The target is a DUF4143 domain-containing protein from Mycobacteriaceae.

Target sequence: MSAPASAITPGASAAAAVADHLGRFTYRWTNESELQQAIWSVLQSRFVAERERALSRRDRPDFIVDVDGVSVALEVKVAGARNAVLRQLGRYAEHDIVDAIVLASSRRVLAGGIPAAIHGKPVLAIYLGGLL

Starting binder sequence: SLKTFYKILKNALKLFESGIQPKPDWGYNFIKDLINSSVLKPSTRKELNAYIDELEKKGYLELLKKSKEDAVIQILKKIIKEVKKDVKEEKKKQ

Predicted complex (target, then binder):
């Protein structure tokens, strides 16, 4: 259930729209490159998006998605420690161009441990389920 | 922009023709989201909504609720056709 109406922001709404769209599909993939390509194809069916846009020499989200002028950084993770992922998302959140963050993970444990905000920016984590 | 929206529709058609499958309850909501886009001319939006309402009255939307690929593609092609006409009309006025 969503938070009270006063907690809903344009960033939170945009992140939810991205996550909802991604969750409407079943993904088939054998490696990370195939999953990223499938997600790219799905994003392009609804949104204007960019792959691998460098925000700095160090920070390059898998995707930047435009949702009616609101920019969502989307990161896909199939492996990795939660703390390393959180540090990476934290770096993304420091950029003014990033209004919200979506983490899409094939790992249920990783998707379930992400805070709702980082540096005041909404964060939404979803589990994609993998091969079904 | 309408031209950008047209490109998104073509990408959506390409996605469904590629075999990536939506979950069973998806198709109707995806189509409704597209035809209610604010970039569409009001007359085109009204026409497309009437088309979908007619399909709903006749029970054809059960195919979309089952995510039958050909039903989704058929409706996307209808939407693309109408949007293409509007893109061409915008070009003539420039």
């Amino acid at each position: 259930m969503s938070a009270p109406a006063s907690a809903i922001t344009p960033g939170a709404s945009a992140a939810a729209a991205v996550a909802d769209h991604l969750g409407r599909f079943t993904y088939r993939w054998t490696n990370e490159s195939e999953l990223q390509q499938a997600i790219w194809s799905v994003l392009q069916s609804r949104f204007v998006a960019e792959r691998e846009r460098a925000l700095s020499r160090r920070d390059r989200p898998d995707f930047i998605v435009d949702v009616d002028g609101v920019s969502v950084a989307l990161e896909v993770k199939v492996a990795g420690a939660r703390n390393a992922v959180l540090r990476q998302l934290g770096r993304y959140a420091e950029h003014d161009i990033v209004d919200a963050i979506v983490l899409a993970s094939s790992r249920r444990v990783l998707a379930g441990g992400i805070p709702a905000a980082i540096h005041g920016k909404p964060v939404l984590a979803i589990y994609l389920g993998g091969l079904l | 922009s309408l031209k950008t929206f047209y490109k998104i529709l073509k990408n959506a058609l390409k996605l469904f023709e590629s075999g990536i499958q939506p979950k069973p309850d998806w198709g109707y909501n995806f189509i409704k989201d597209l035809i209610n886009s604010s970039v569409l001319k009001p007359s085109t939006r009204k026409e497309l909504n009437a088309y979908i309402d007619e399909l709903e009255k006749k029970g054809y939307l059960e195919l979309l609720k089952k995510s039958k690929e050909d039903a989704v593609i058929q409706i996307l092609k209808k939407i693309i056709k109408e949007v293409k006409k509007d893109v061409k009309e915008e070009k003539k006025k420039q």

Every structure and every effect on binding described here is predicted by computation rather than measured.

## Round 1: L15Y and K23Q

Swapping L15Y and K23Q together in the binder brings a large predicted loss. In the starting design, L15 on the first helix rests against target F25, S41 and V42, while loop residue K23 hydrogen-bonds to the backbone of target G23 and R24. The variant has no reliable bound structure. Tyrosine may be too bulky, or glutamine may hold the loop less well, but the effects cannot be separated.

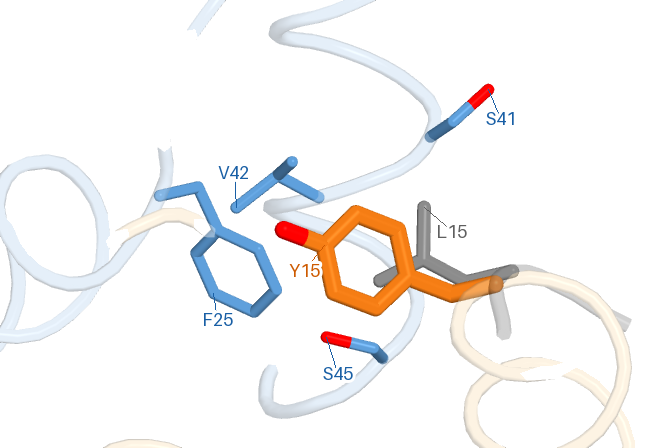
L15Y near target F25, S41, V42 and S45, with the variant laid onto the earlier design's pose, the old side chain gray, the new one orange and target residues blue. Throughout, dashed lines are the polar contacts of just the one model drawn; the discussion ignores those that don't recur across predictions.

## Round 2: A12E

With A12E, the binder ranks far lower than the parent sequence, the best design so far. A12, on the first helix, sets its methyl group against target S45. With glutamate there, no dependable complex emerges, which suggests that a longer, charged side chain fits poorly where the helices meet.

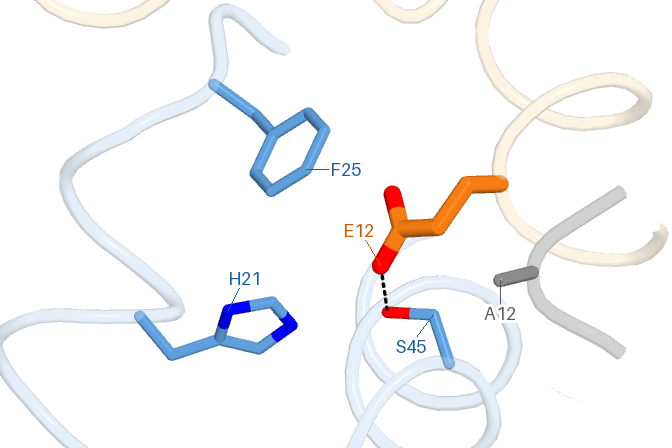
A12E with target H21, F25 and S45.

## Round 3: A12K

A12K produces a large predicted loss. Lysine replaces the alanine touching target S45, and the binder again finds no convincing placement. Since both charges fare badly, the likelier problem is side-chain size or the cost of burying any charge here.

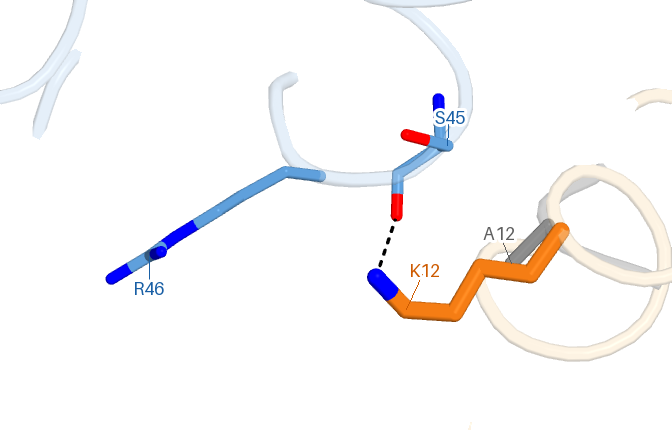
A12K beside target S45 and R46.

## Round 4: N29P

N29P ranks higher and becomes part of the parent sequence. N29, in the binder's second helix, only grazes target R24, and proline makes no consistent contact with the target. The contacts do not explain the gain, though proline restricts the backbone and might favor a useful local shape.

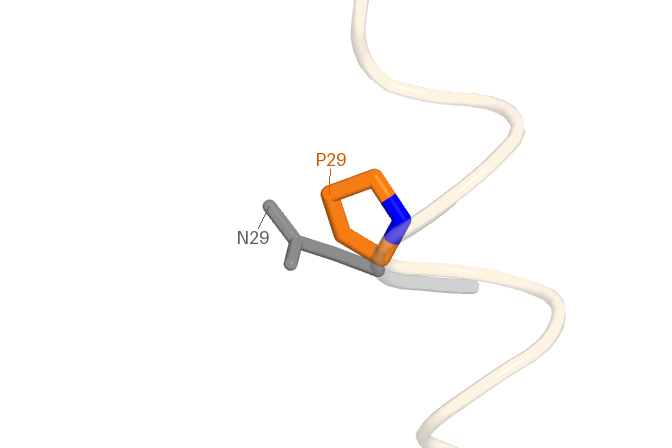
N29P, with no target residue close enough to be drawn.

## Round 5: Q21M and D33K

The pair Q21M and D33K ranks far lower. Binder Q21 is a loop residue that brushes target F25 and T26, while D33, on the second helix, forms salt bridges with target R24 and R46. The variant cannot be placed with confidence. Putting a positive lysine beside those arginines is the natural suspect, although the methionine could also contribute.

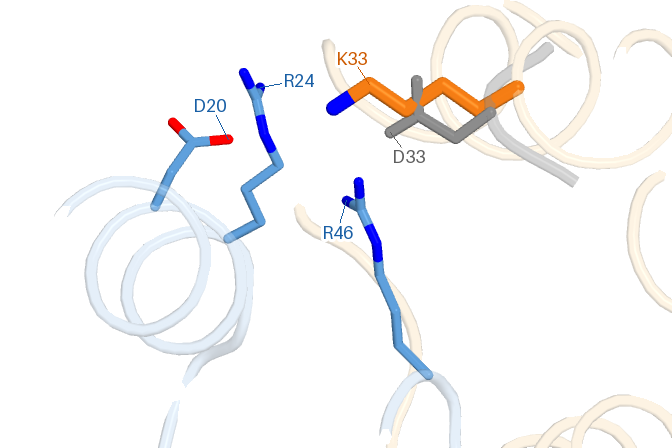
D33K with target D20, R24 and R46.

## Round 6: K23R

K23R gives a predicted loss. Arginine keeps the binder loop's hydrogen bonds to the backbone of target G23 and R24 and still lies against R24, but it gives up lysine's contact with F25. Elsewhere, binder W26 picks up F25 and D33 stops nestling against target R46. The charge is unchanged, so the broader arginine tip may simply fit this site less well.

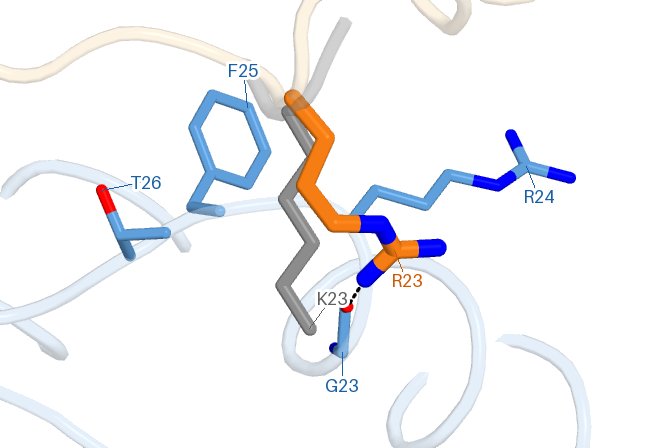
K23R alongside target G23, R24, F25 and T26.

## Round 7: D33E

D33E leaves the ranking about level, and the parent sequence keeps aspartate. Glutamate preserves the salt bridges to target R24 and R46, although it loses the additional packing against R46. Negative charge appears to matter more at this position than exact reach.

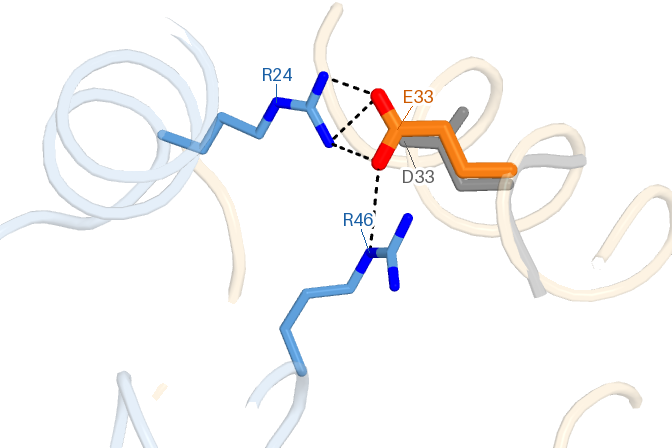
D33E with target R24 and R46.

## Round 8: N11Y

A large predicted loss follows N11Y. On the binder's first helix, N11 lies against target Q44 and hydrogen-bonds to its backbone. The tyrosine variant has no trustworthy bound arrangement. A long aromatic side chain probably cannot reproduce the short-range bond that the compact amide makes.

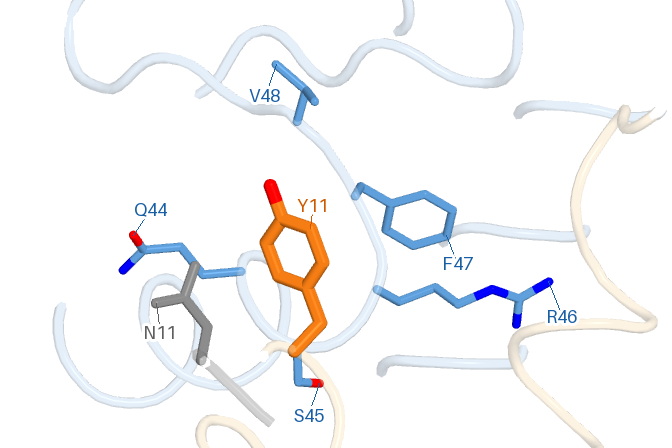
N11Y near target Q44, S45, R46, F47 and V48, with the variant laid onto the earlier design's pose.

## Round 9: I8Y

The I8Y variant ranks far below the parent sequence. I8, also on the first helix, tucks against target S45, R46 and F47, where a target helix gives way to a loop. Tyrosine leaves the binding mode uncertain. This patch seems to suit a branched aliphatic group better than a rigid ring with a polar tip.

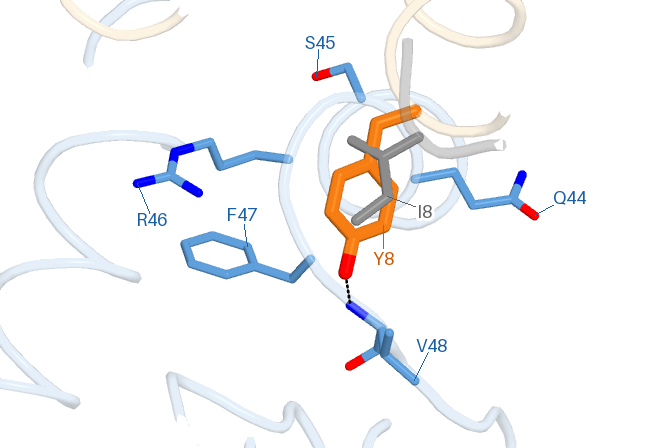
I8Y with target Q44, S45, R46, F47 and V48.

## Round 10: Q21W

Q21W results in a large predicted loss. Where the binder's glutamine skims target F25 and T26, tryptophan skims only F25. The larger changes lie elsewhere: binder K23 loses target F25, F30 loses target H21, and D33 loses its salt bridge to target R24. The bulky ring may shift the loop and the helix after it while adding little contact of its own.

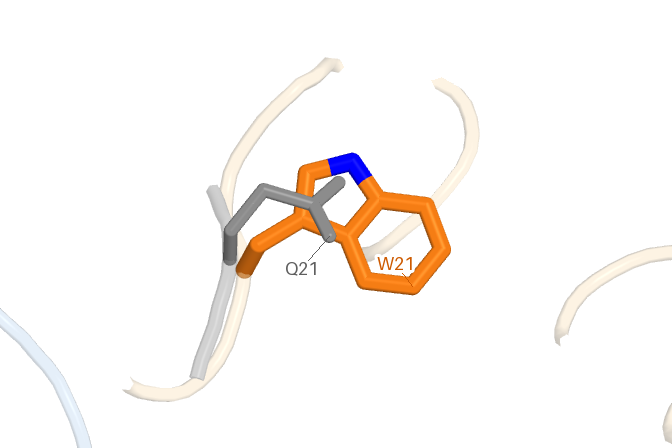
Q21W, with no target residue near enough to be drawn.

## Round 11: W26A

W26A delivers a large predicted gain and joins N29P in the parent sequence. Tryptophan at this position in the second helix leans on target R24, and alanine still reaches that residue. Binder L15 even loses its contact with target F25, so added contacts do not account for the result. Removing the ring may relieve crowding, and alanine is also well suited to a helix.

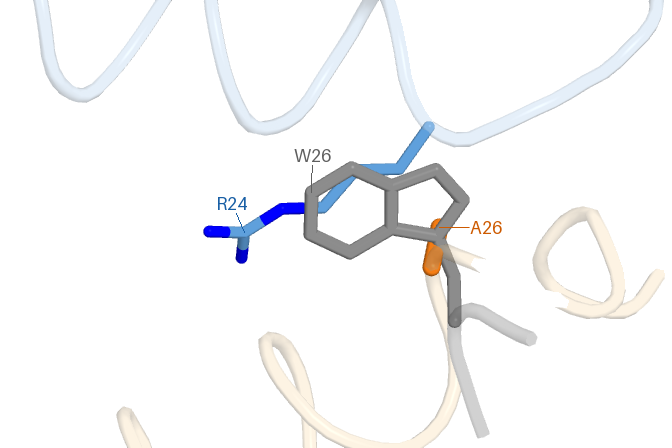
W26A next to target R24.

## Round 12: Q21R

Q21R makes essentially no predicted difference and is not kept. The binder's glutamine has only a glancing contact with target F25, and arginine touches R24 and F25 just as lightly. This loop position evidently tolerates a long, flexible polar side chain, which may move aside more easily than tryptophan.

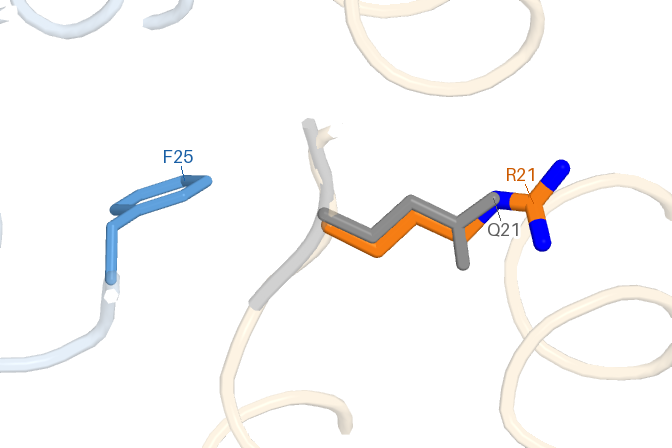
Q21R near target F25.

## Round 13: L15Q

With L15Q, the binder ranks about the same, so leucine stays. In the parent sequence, L15 contacts target S41 and V42. Glutamine keeps V42, trades S41 for F25 and adds a hydrogen bond to target S45, while binder I20 gains target F25 and A38. These additions may just offset the cost of moving a polar amide out of water.

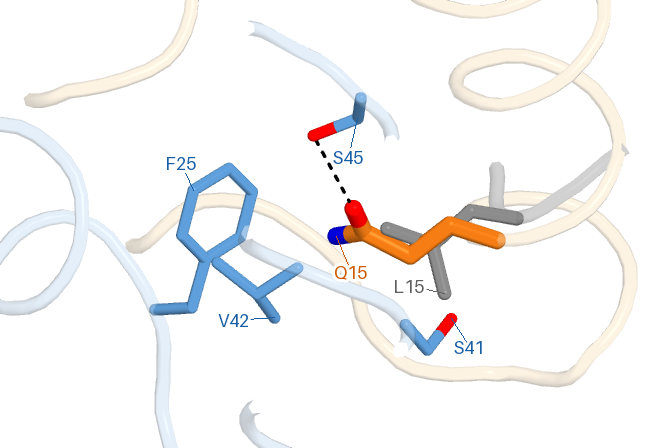
L15Q among target F25, S41, V42 and S45.

## Round 14: N11Y

N11Y, now made in a parent sequence carrying W26A, ranks far lower. Asparagine still touches target Q44 and bonds to its backbone, whereas tyrosine again yields no credible complex. The same result in both backgrounds points to a local preference for the small amide.

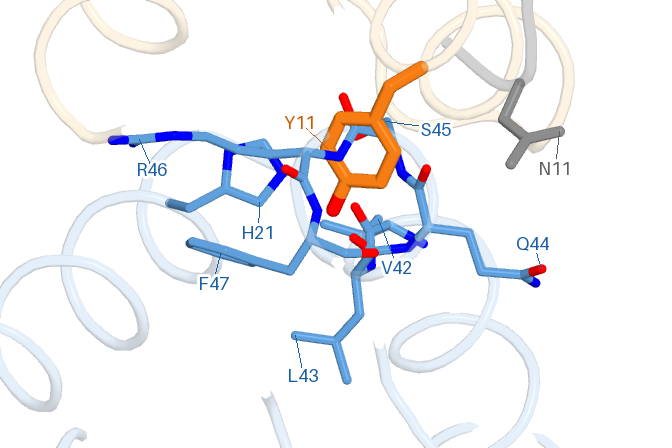
N11Y with target H21, V42, L43, Q44, S45, R46 and F47, the variant laid onto the earlier design's pose.

## Round 15: A12R

For A12R, the outcome is a large predicted loss. Arginine keeps alanine's contact with target S45 and adds a hydrogen bond to its backbone, and binder L15 and F30 both gain target F25. However, the new positive charge sits close to target R46. Repulsion may contribute, but glutamate fares badly here too, so the more general inference is that this position needs a small, uncharged side chain.

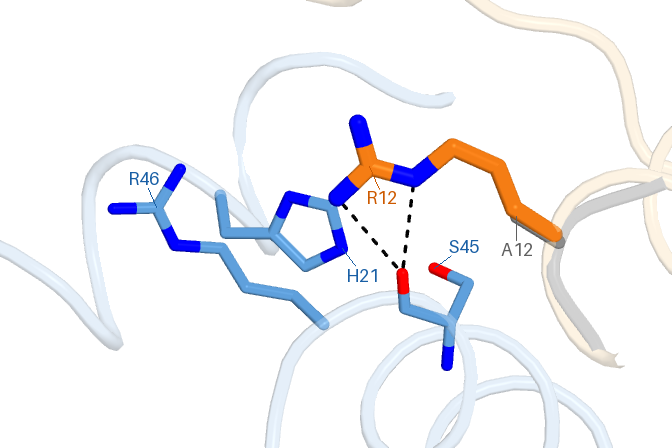
A12R with target H21, S45 and R46.

## Round 16: P22V and S37M

Together, P22V and S37M give a predicted gain, and both enter the parent sequence. Valine takes over proline's contact with target F25 in the binder's loop. S37 has no lasting target contact, and methionine only brushes target R46. Around them, binder L15 and I20 gain F25, and Q21 forms a backbone-to-backbone hydrogen bond with target T26. Replacing proline may let the loop settle more closely around F25, but neither swap is tested alone.

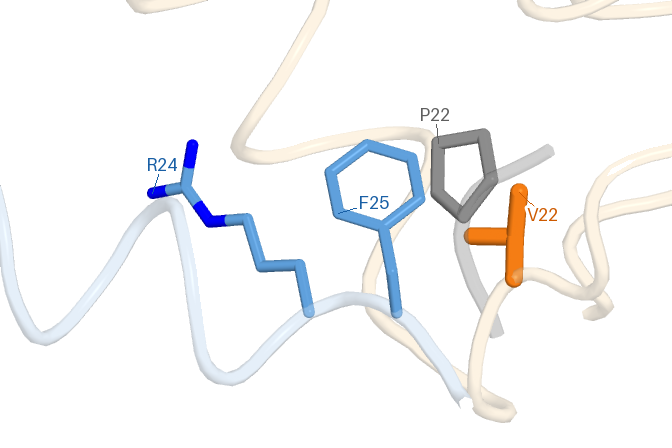
P22V beside target R24 and F25.

## Round 17: F30W

F30W ranks lower than the parent sequence. F30, on the second helix, meets target H21, and tryptophan keeps that contact while extending to F25. Binder I20 gains target A38 and V42, and Q21 gains a backbone hydrogen bond to target T26, but binder F16 loses F25. The larger ring may rearrange the hydrophobic cluster at the expense of a better-fitting contact.

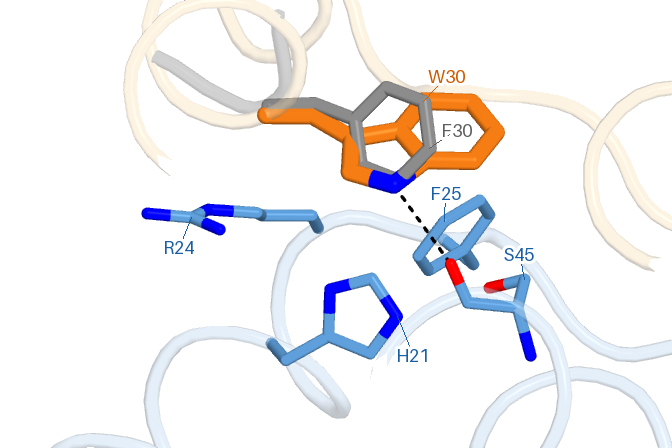
F30W with target H21, R24, F25 and S45.

## The resulting design

The best design overall comes from round 16 and carries P22V, W26A, N29P and S37M. It ranks far higher than the starting binder, and its interface is predicted with confidence.

Final binder sequence: SLKTFYKILKNALKLFESGIQVKPDAGYPFIKDLINMSVLKPSTRKELNAYIDELEKKGYLELLKKSKEDAVIQILKKIIKEVKKDVKEEKKKQ

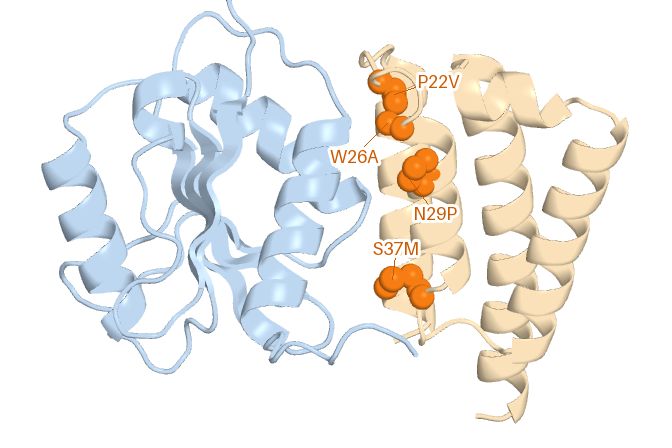
The whole final complex, with the target pale blue, the binder pale orange and the side chains that differ from the start as orange spheres.

## What this target wants from a binder

The predictions favor a close-fitting first helix against target residues S41 through F47. That means a branched hydrophobic residue at binder position 8, a small amide at 11 to bond with the backbone of target Q44, and alanine at 12 against target S45. Tyrosine at 8 or 11 and long, charged side chains at 12 are best avoided. Position 15 accepts leucine or glutamine.

Target F25 is the hydrophobic center of the site, surrounded by binder L15, F16, I20, V22 and K23. The binder's loop also hydrogen-bonds to the backbone of target G23, R24 and T26. Lysine is favored over arginine at binder position 23, and position 21 tolerates glutamine or arginine but not tryptophan. Valine at 22 and methionine at 37 are supported only as a pair.

On the second helix, the predictions favor alanine at 26 against target R24, proline at 29, phenylalanine at 30 against target H21, and an acidic residue at 33 to pair with target R24. Tryptophan ranks below the smaller alternative at both 26 and 30, so across this site, modest side chains that fit tend to do better than large ones, even when the large ones add contacts.